User: What surface does this minibinder cover on histidinol-phosphatase from Pseudomonadota?

Target: MADVARKTVLPYFRSGLSAENKLQIGFDPVTEADRAAERAMRAVLARLRPDDAIVGEEYGPTEGTSGLTWVLDPIDGTRAFISGTPTWGVLIAVSSDNGPILGVIDQPYIGERFVGGAGQAYCEGPAGRQVLATRQTARLDEAVIFTTFPEVGTAEEGAAFRRVAQRCRLTRYGMDCYAYALVAAGQIDLVIEAGLNAYDVHAPIAVIEAAGGIVTDWQGGPAHHGGQVLAAANPVIHAQALALLGAA

Starting binder: MSEDRRRRRRRVKEIFRQVFRDPELREAFLKSLENEERADNLARRYGVTKEELKEVAEEVDDDN

Predicted complex (target, then binder):
């Protein structure tokens, strides 16, 4: 299914069409790429998995009878997509009532596919297949933290993020879903974001948790409903970040 | 206590030992456990009871 999405969205990336369409009020060319990709993925699911529910960004939910829900975000990181940076991704997850059980983060331009769940955690990319494992960093002062927007969310959410980031060794911005793939790949320790939709987080949760990480909201609870998300490489870094997010 | 519960408790103790090495983080973490929602969430995630979570925190605190 990621291959169908890849074929659909990749022609729009760095095409020039997106830049022209940004000049028009009320027109959003990345929305058309999203819709085309979601439609293509839904067509595959309708044929191969007709009893499964579907939740996506662009189309309304499709109910199912199997107890499984496919959670689709065809282009996560639309600002990266529009600006030509290869940090956006295709997010595909399978979830039950208890949250994500299988997830894919696919970056079509780099050609990397991060898969987590069902006893597997791996990346397939230009250098071949690699097992995913998160970092074992024990202290925030050695940690690398990412978020997408420097403001994070509300002023309070931004202040909470900065309480954690000020303790960390390195802060980076602007990586969208690719940041979560990097947690799973053992390259960074933390991603902290706010204001996420549910379809943004199911695949990252599945991939990171399969690789040995922890993804929660900012109260240590389930993150799959969206909103405030704390993705951590291990329980030790998770506990430290969580404590600071709650500090007043 | 079963072998599984002893294993989970030892895992929690190891997490807390690492966190408590920094006094400021120790203070923030202990304060966050006073929030019932956070304590419930962490206990569930670690596979222990809320009571065990607080007992382990005291044990690690006493060991330091």

Expert: It covers a helix near the target's C-terminus, from P235 to G246, along with the W218 to G221 loop and the strand carrying I214 and T216. Binder residues I15, Q18, V19, L25, A28, F29 and L42 lie against that helix, while E37, R38 and N41 meet the loop. The binder's R45 reaches the strand and pairs with target E209, and its D22 and E24 form salt bridges with target R167. Residues numbered above 64 always belong to the target.

All structures and outcomes here come from computation, not from laboratory measurement. Each mutant is compared with the reference, the best design up to that point.

User: What does F29L do?

Expert: It is expected to make little difference. In the binder's second helix, F29 rests on target A239 and A243, whereas leucine only grazes A243. The aromatic ring seems dispensable, but the reference keeps it.

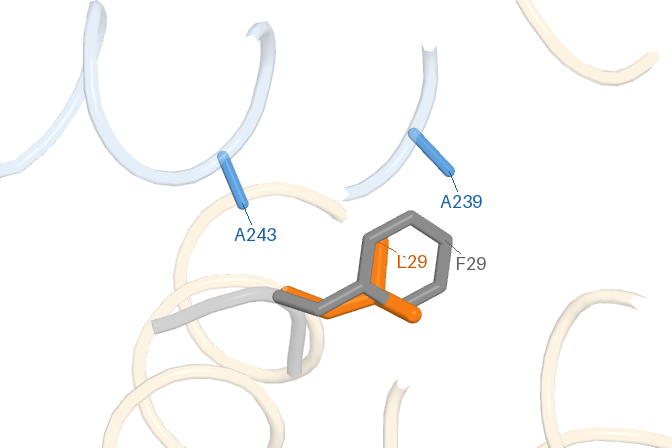
F29L beside target A239 and A243, with the old side chain gray, the new one orange and target residues blue. Each close-up shows one of several predicted models, with close polar atoms joined by dashes; only those that persist from model to model count as bonds in the text.

User: What about I15L, L42Q and R45H together?

Expert: This mutant underperforms badly in silico. L15 still meets target P235 and V236, and Q42 still meets L242. In the third helix, H45 keeps T216 and adds a hydrogen bond to the G220 backbone, but gives up I214 and the E209 salt bridge. That is the most visible change, though it need not be the cause.

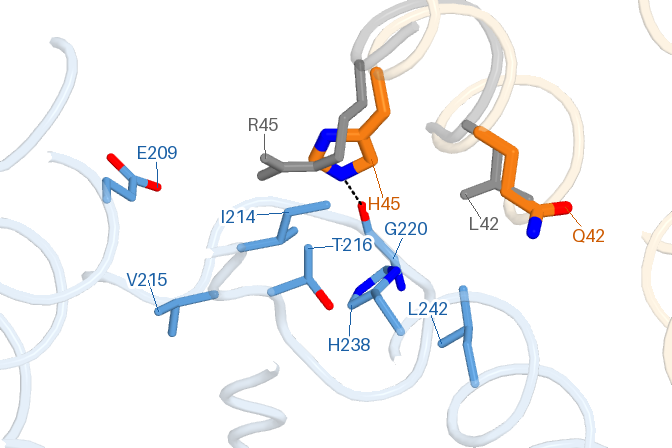
R45H and L42Q with target E209, I214, T216, G220 and L242.

User: And L25P, E37P and R45K?

Expert: They are expected to reduce affinity sharply. The binder shifts: position 25 trades target L140 and Q240 for A243, position 37 leaves Q219, and binder E24 loses its salt bridge to R167, although K45 still pairs with E209. Proline lacks the backbone hydrogen that helices rely on, so distortion of the second and third helices is a plausible cause.

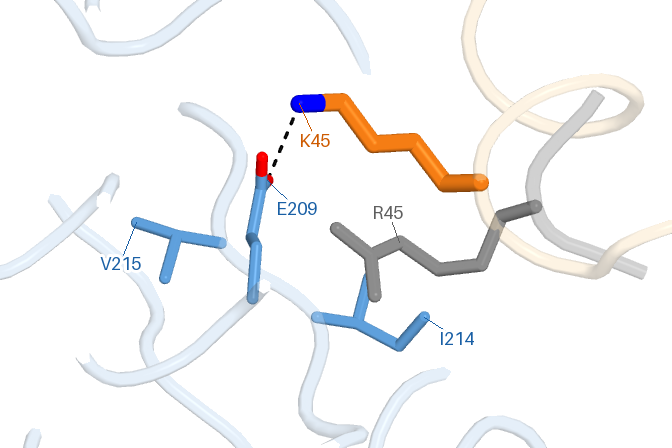
R45K near target E209 and I214, with the old binder laid onto the new pose.

User: How does Q18R fare?

Expert: It performs about like the reference in silico. Glutamine and arginine both lean on target V236 from the first helix, suggesting that this contact depends little on the side chain's polar tip.

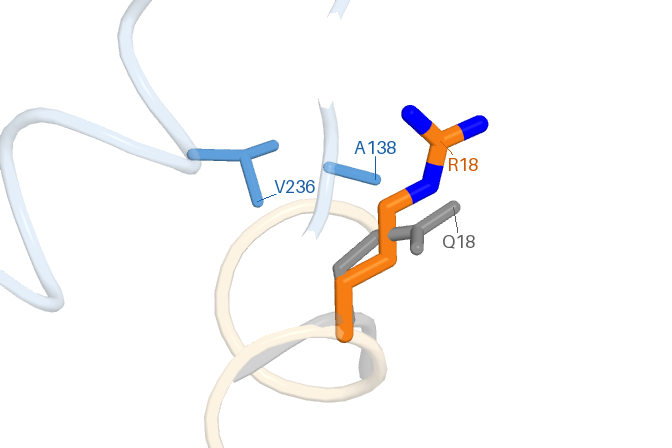
Q18R beside target A138 and V236.

User: What happens with V19L, next door?

Expert: Predicted affinity is essentially unchanged. Leucine keeps valine's contact with target Q240 and also reaches A239, but binder F29 loses A239. One contact may simply replace the other.

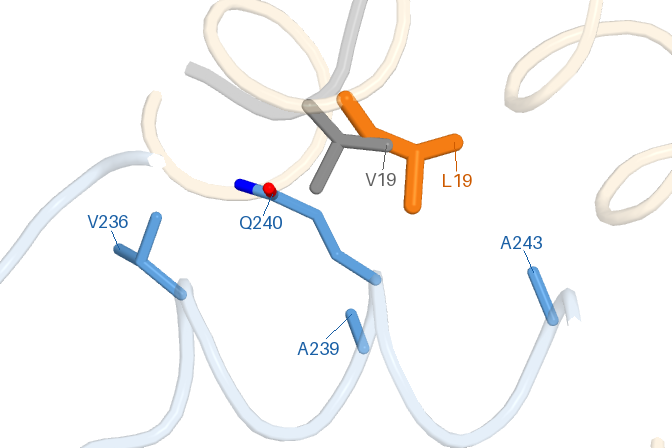
V19L with target V236, A239, Q240 and A243.

User: What does R38Q do?

Expert: It is expected to be neutral. From the third helix, R38 hydrogen-bonds to target Q219 and to the backbone of W218 and L242. Glutamine loses those bonds and simply rests against Q219 and L242, so the network appears less important than it looks.

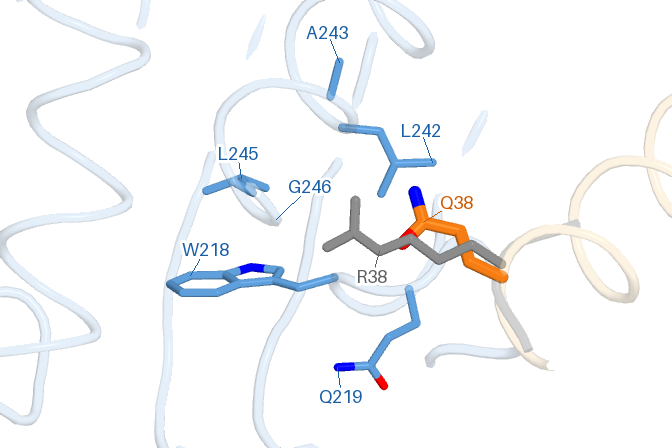
R38Q beside target W218, Q219 and L242.

User: And V19Y?

Expert: It is expected to hurt a great deal. Tyrosine contacts target A239 and Q240, as leucine does, and F29 again loses A239. This time, binder I15 also loses P235, R45 loses T216, and E37 comes near the like-charged target D217. Since leucine is tolerated, the larger ring probably fits poorly and disturbs how the whole binder sits.

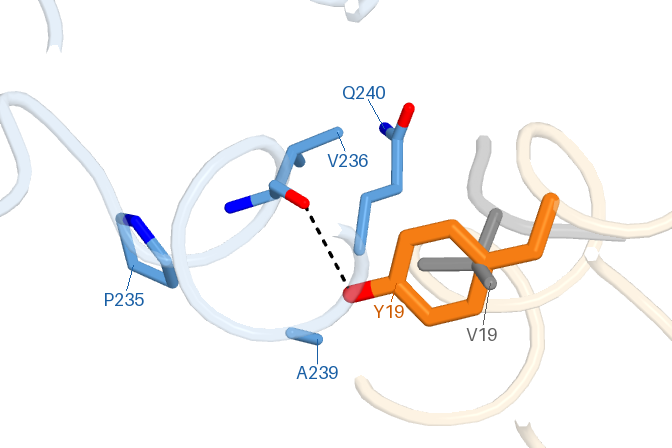
V19Y with target P235, V236, A239 and Q240.

User: How about L25I, R38Y and Y46A?

Expert: The combination underperforms by a wide margin in silico. I25 keeps target Q240 and L244 but loses L140. Y38 lies against Q219 and L242 without arginine's hydrogen bonds, and A46 gives up tyrosine's light touch on P235 and A239. Binder F29 and L42 also come away from A239 and L242, respectively. Packing along the target helix seems to loosen, but no single mutation can be blamed.

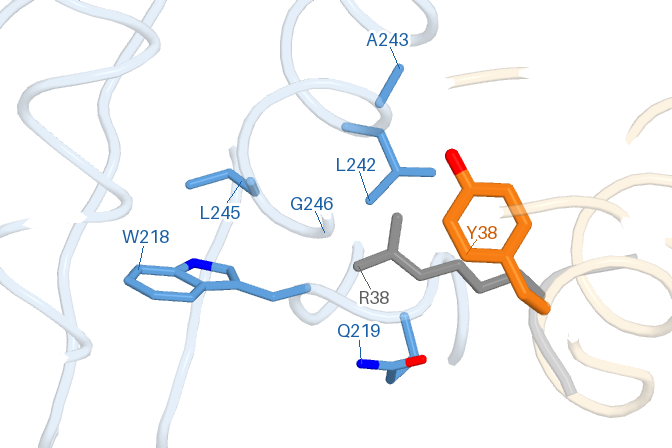
R38Y beside target W218, Q219 and L242.

User: What of Q18F, R38K and N41G?

Expert: These are expected to reduce affinity greatly. F18 adds target A138 to its V236 contact, and K38 keeps only packing against Q219. G41 loses asparagine's hydrogen bond to the Q219 backbone and just brushes G220 and G221. Glycine can also destabilize a helix, which makes N41G a reasonable suspect, though its effect is not isolated.

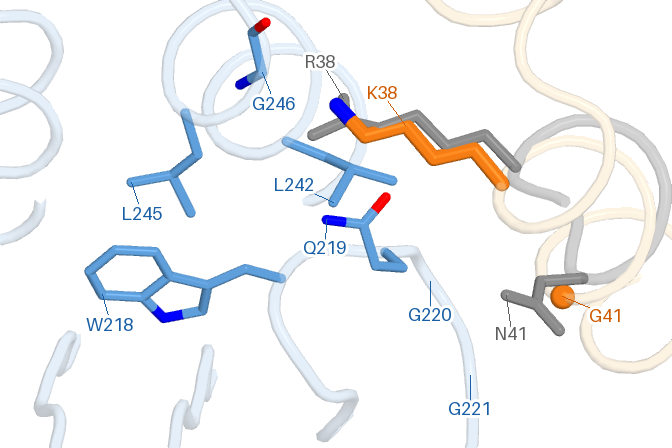
R38K and N41G with target W218, Q219, G220, G221 and L242.

User: What does E58Q do?

Expert: It is expected neither to help nor to hurt. Position 58 lies in the binder's fourth helix, where neither side chain makes a lasting contact with the target.

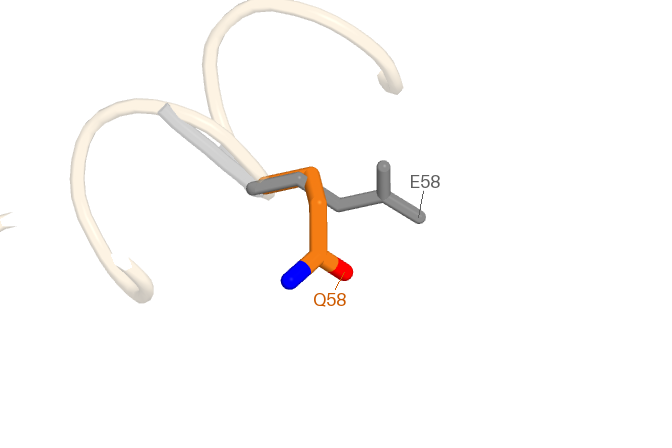
E58Q, with no target residue close enough to be drawn.

User: And A28M?

Expert: It comes out level with the reference in silico. Alanine in the second helix sits against target A243, while the longer methionine meets L244 instead. There seems to be room for a flexible side chain, with no clear benefit.

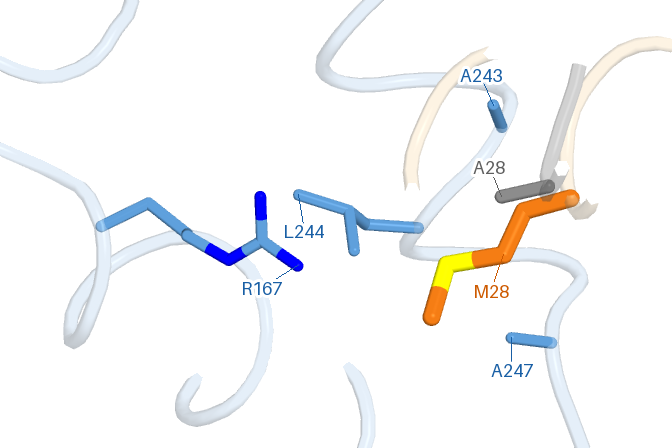
A28M near target R167, A243 and L244.

User: What about L42Q alone?

Expert: Little change in affinity is expected. Leucine's packing against target L242 fades to a glancing contact with glutamine. The earlier setback with I15L and R45H therefore probably arises from those mutations or from the combination.

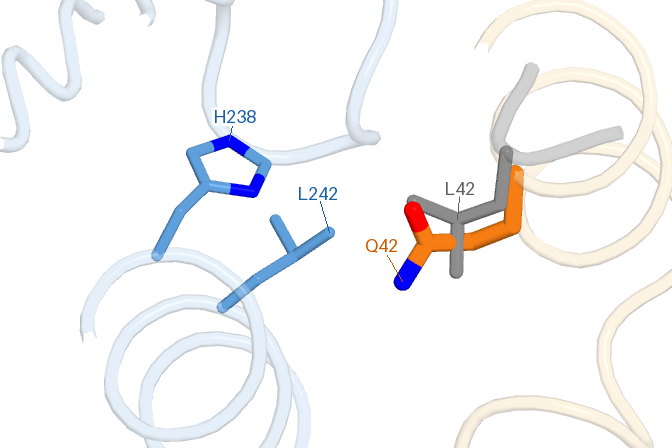
L42Q beside target H238 and L242.

User: How do Q18E, F29E and R38L fare together?

Expert: They roughly match the reference in silico. E18 stays on target V236, E29 only skims A239 and A243, and L38 rests on Q219 and L242 without hydrogen bonds. Binder N35 gains a hydrogen bond to Q219, which may compensate. The result agrees with the tolerance seen for single mutations at these positions.

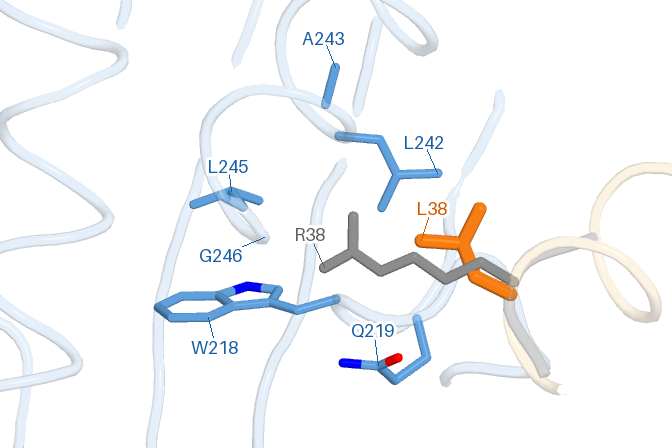
R38L with target W218, Q219 and L242.

User: And L25W, R38Y and N41L?

Expert: This mutant is expected to hurt severely. The prediction cannot place the binder reliably, so there are no new contacts to interpret. In the reference, L25 nestles among target L140, Q240 and L244, while R38 and N41 hydrogen-bond to the loop. Crowding by tryptophan or loss of asparagine's bond could matter, but both are conjecture.

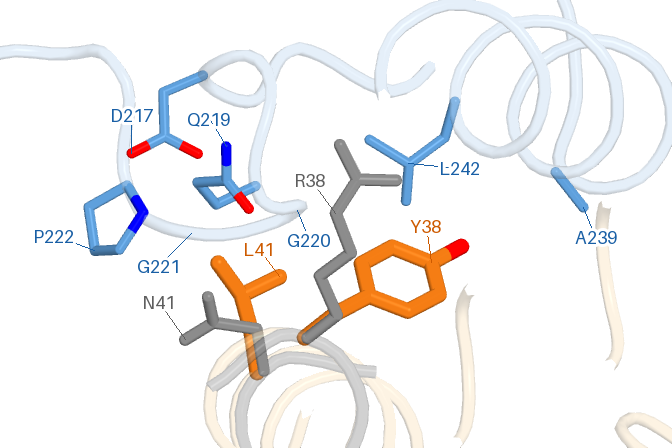
R38Y and N41L near target Q219, G220, G221 and L242, with the mutant laid onto the reference pose.

User: What does S32T do?

Expert: It is expected to enhance affinity, and this mutant becomes the reference. S32 in the second helix has no stable target contact, whereas threonine lightly meets L242 and A243. Its extra methyl group may fill a little space against the target helix, although so faint a contact is only a partial explanation. Binder R38 meanwhile loses its bonds to the W218 and L242 backbone, again suggesting that they are optional.

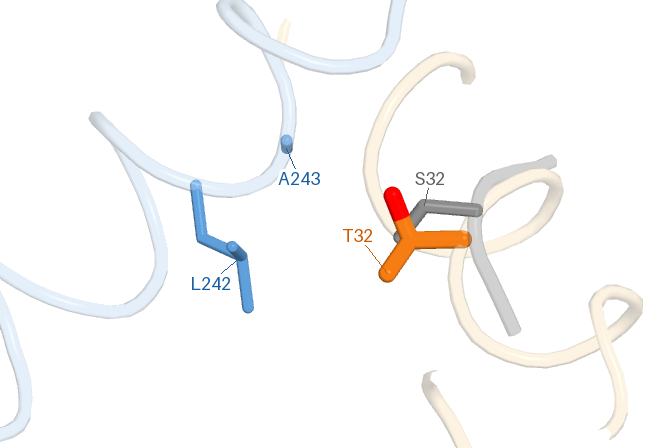
S32T beside target L242 and A243.

User: With T32 in place, what about R11Y?

Expert: No real change is predicted. R11 in the first helix does not engage the target steadily, and tyrosine only brushes P235, apparently too lightly to matter. The reference keeps R11.

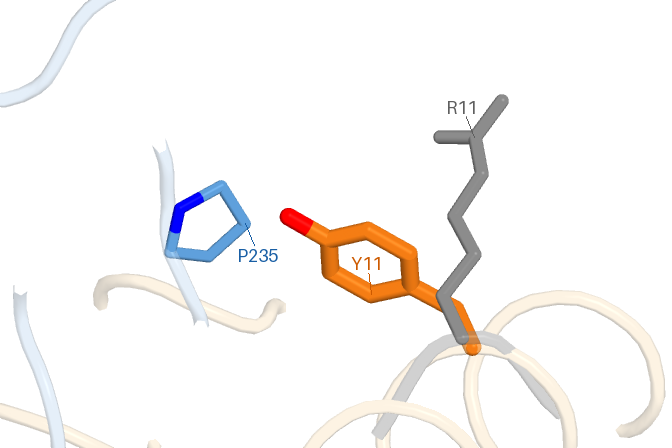
R11Y near target P235.

User: How about L25I, R45L and D61Y?

Expert: This mutant outperforms the reference in silico, so all three mutations are carried forward with S32T. I25 keeps target Q240 but loses L140 and L244. L45 keeps I214 but loses T216 and the E209 salt bridge. Position 61, in the fourth helix, has no steady target contact before or after.

These contacts do not explain the gain, and no mutation can be credited alone. Leucine may suit the nonpolar I214, and the salt bridge looks unnecessary here. L25I also appears in an earlier mutant that fares much worse, so its companions seem to matter.

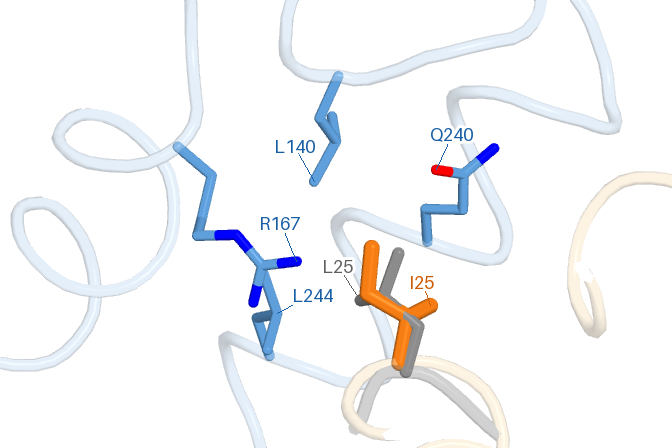
L25I with target L140, R167, Q240 and L244.

User: And F29V, E37H and L45W?

Expert: They are expected to hurt, and are not kept. V29 holds target A243 but loses A239, while H37 stays on Q219. W45 keeps I214 and adds T216 and a hydrogen bond to the G220 backbone. Elsewhere, binder V19 gains V236 and R38 regains its bond to the W218 backbone. Added contacts evidently do not guarantee a better prediction, and the cause of the decline is unclear.

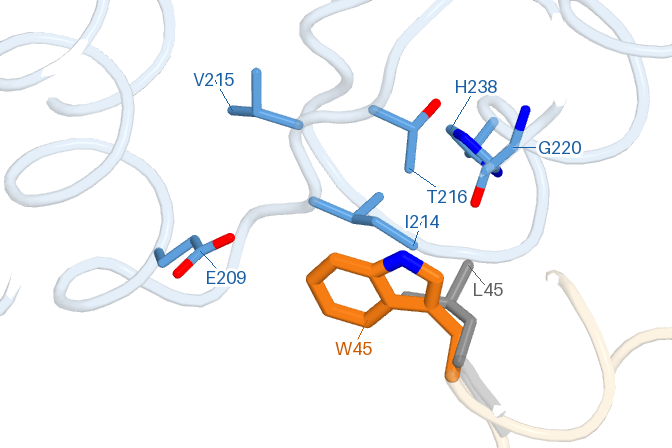
L45W beside target E209, I214, T216 and G220.

User: Which design is best overall?

Expert: The one carrying L25I, S32T, R45L and D61Y, which far outperforms the starting binder in silico and has a confidently predicted interface.

Final binder: MSEDRRRRRRRVKEIFRQVFRDPEIREAFLKTLENEERADNLARLYGVTKEELKEVAEEVYDDN

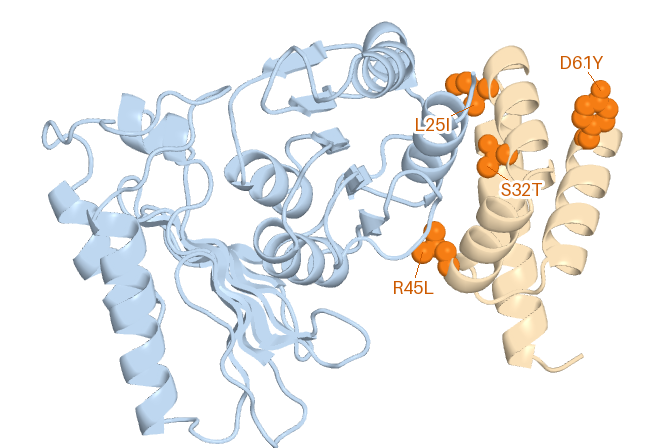
The final complex, with the target pale blue, the binder pale orange and side chains that differ from the start as orange spheres.

User: So what does this target want from a binder?

Expert: The predictions favor modestly sized, mostly nonpolar side chains along the target helix: binder I15 against P235 and V236, and V19 and I25 against Q240. Threonine at 32, beside L242 and A243, is the only mutation expected to help on its own. At the target's loop and strand, the best design keeps N41 bonded to the Q219 backbone and places leucine at 45 against I214, a choice supported only together with I25 and Y61. The acidic D22 and E24 remain paired with target R167, though neither is varied.

Binder positions 18, 28, 29, 38 and 42 also touch the target, but each accepts a substitution with little predicted effect. The clearest thing to avoid is tyrosine at 19, where valine or leucine fits. With less certainty, because they occur only in combinations, the predictions also disfavor proline or glycine in the contacting helices, the loss of asparagine at 41, and aromatic rings at 25, 38 or 45.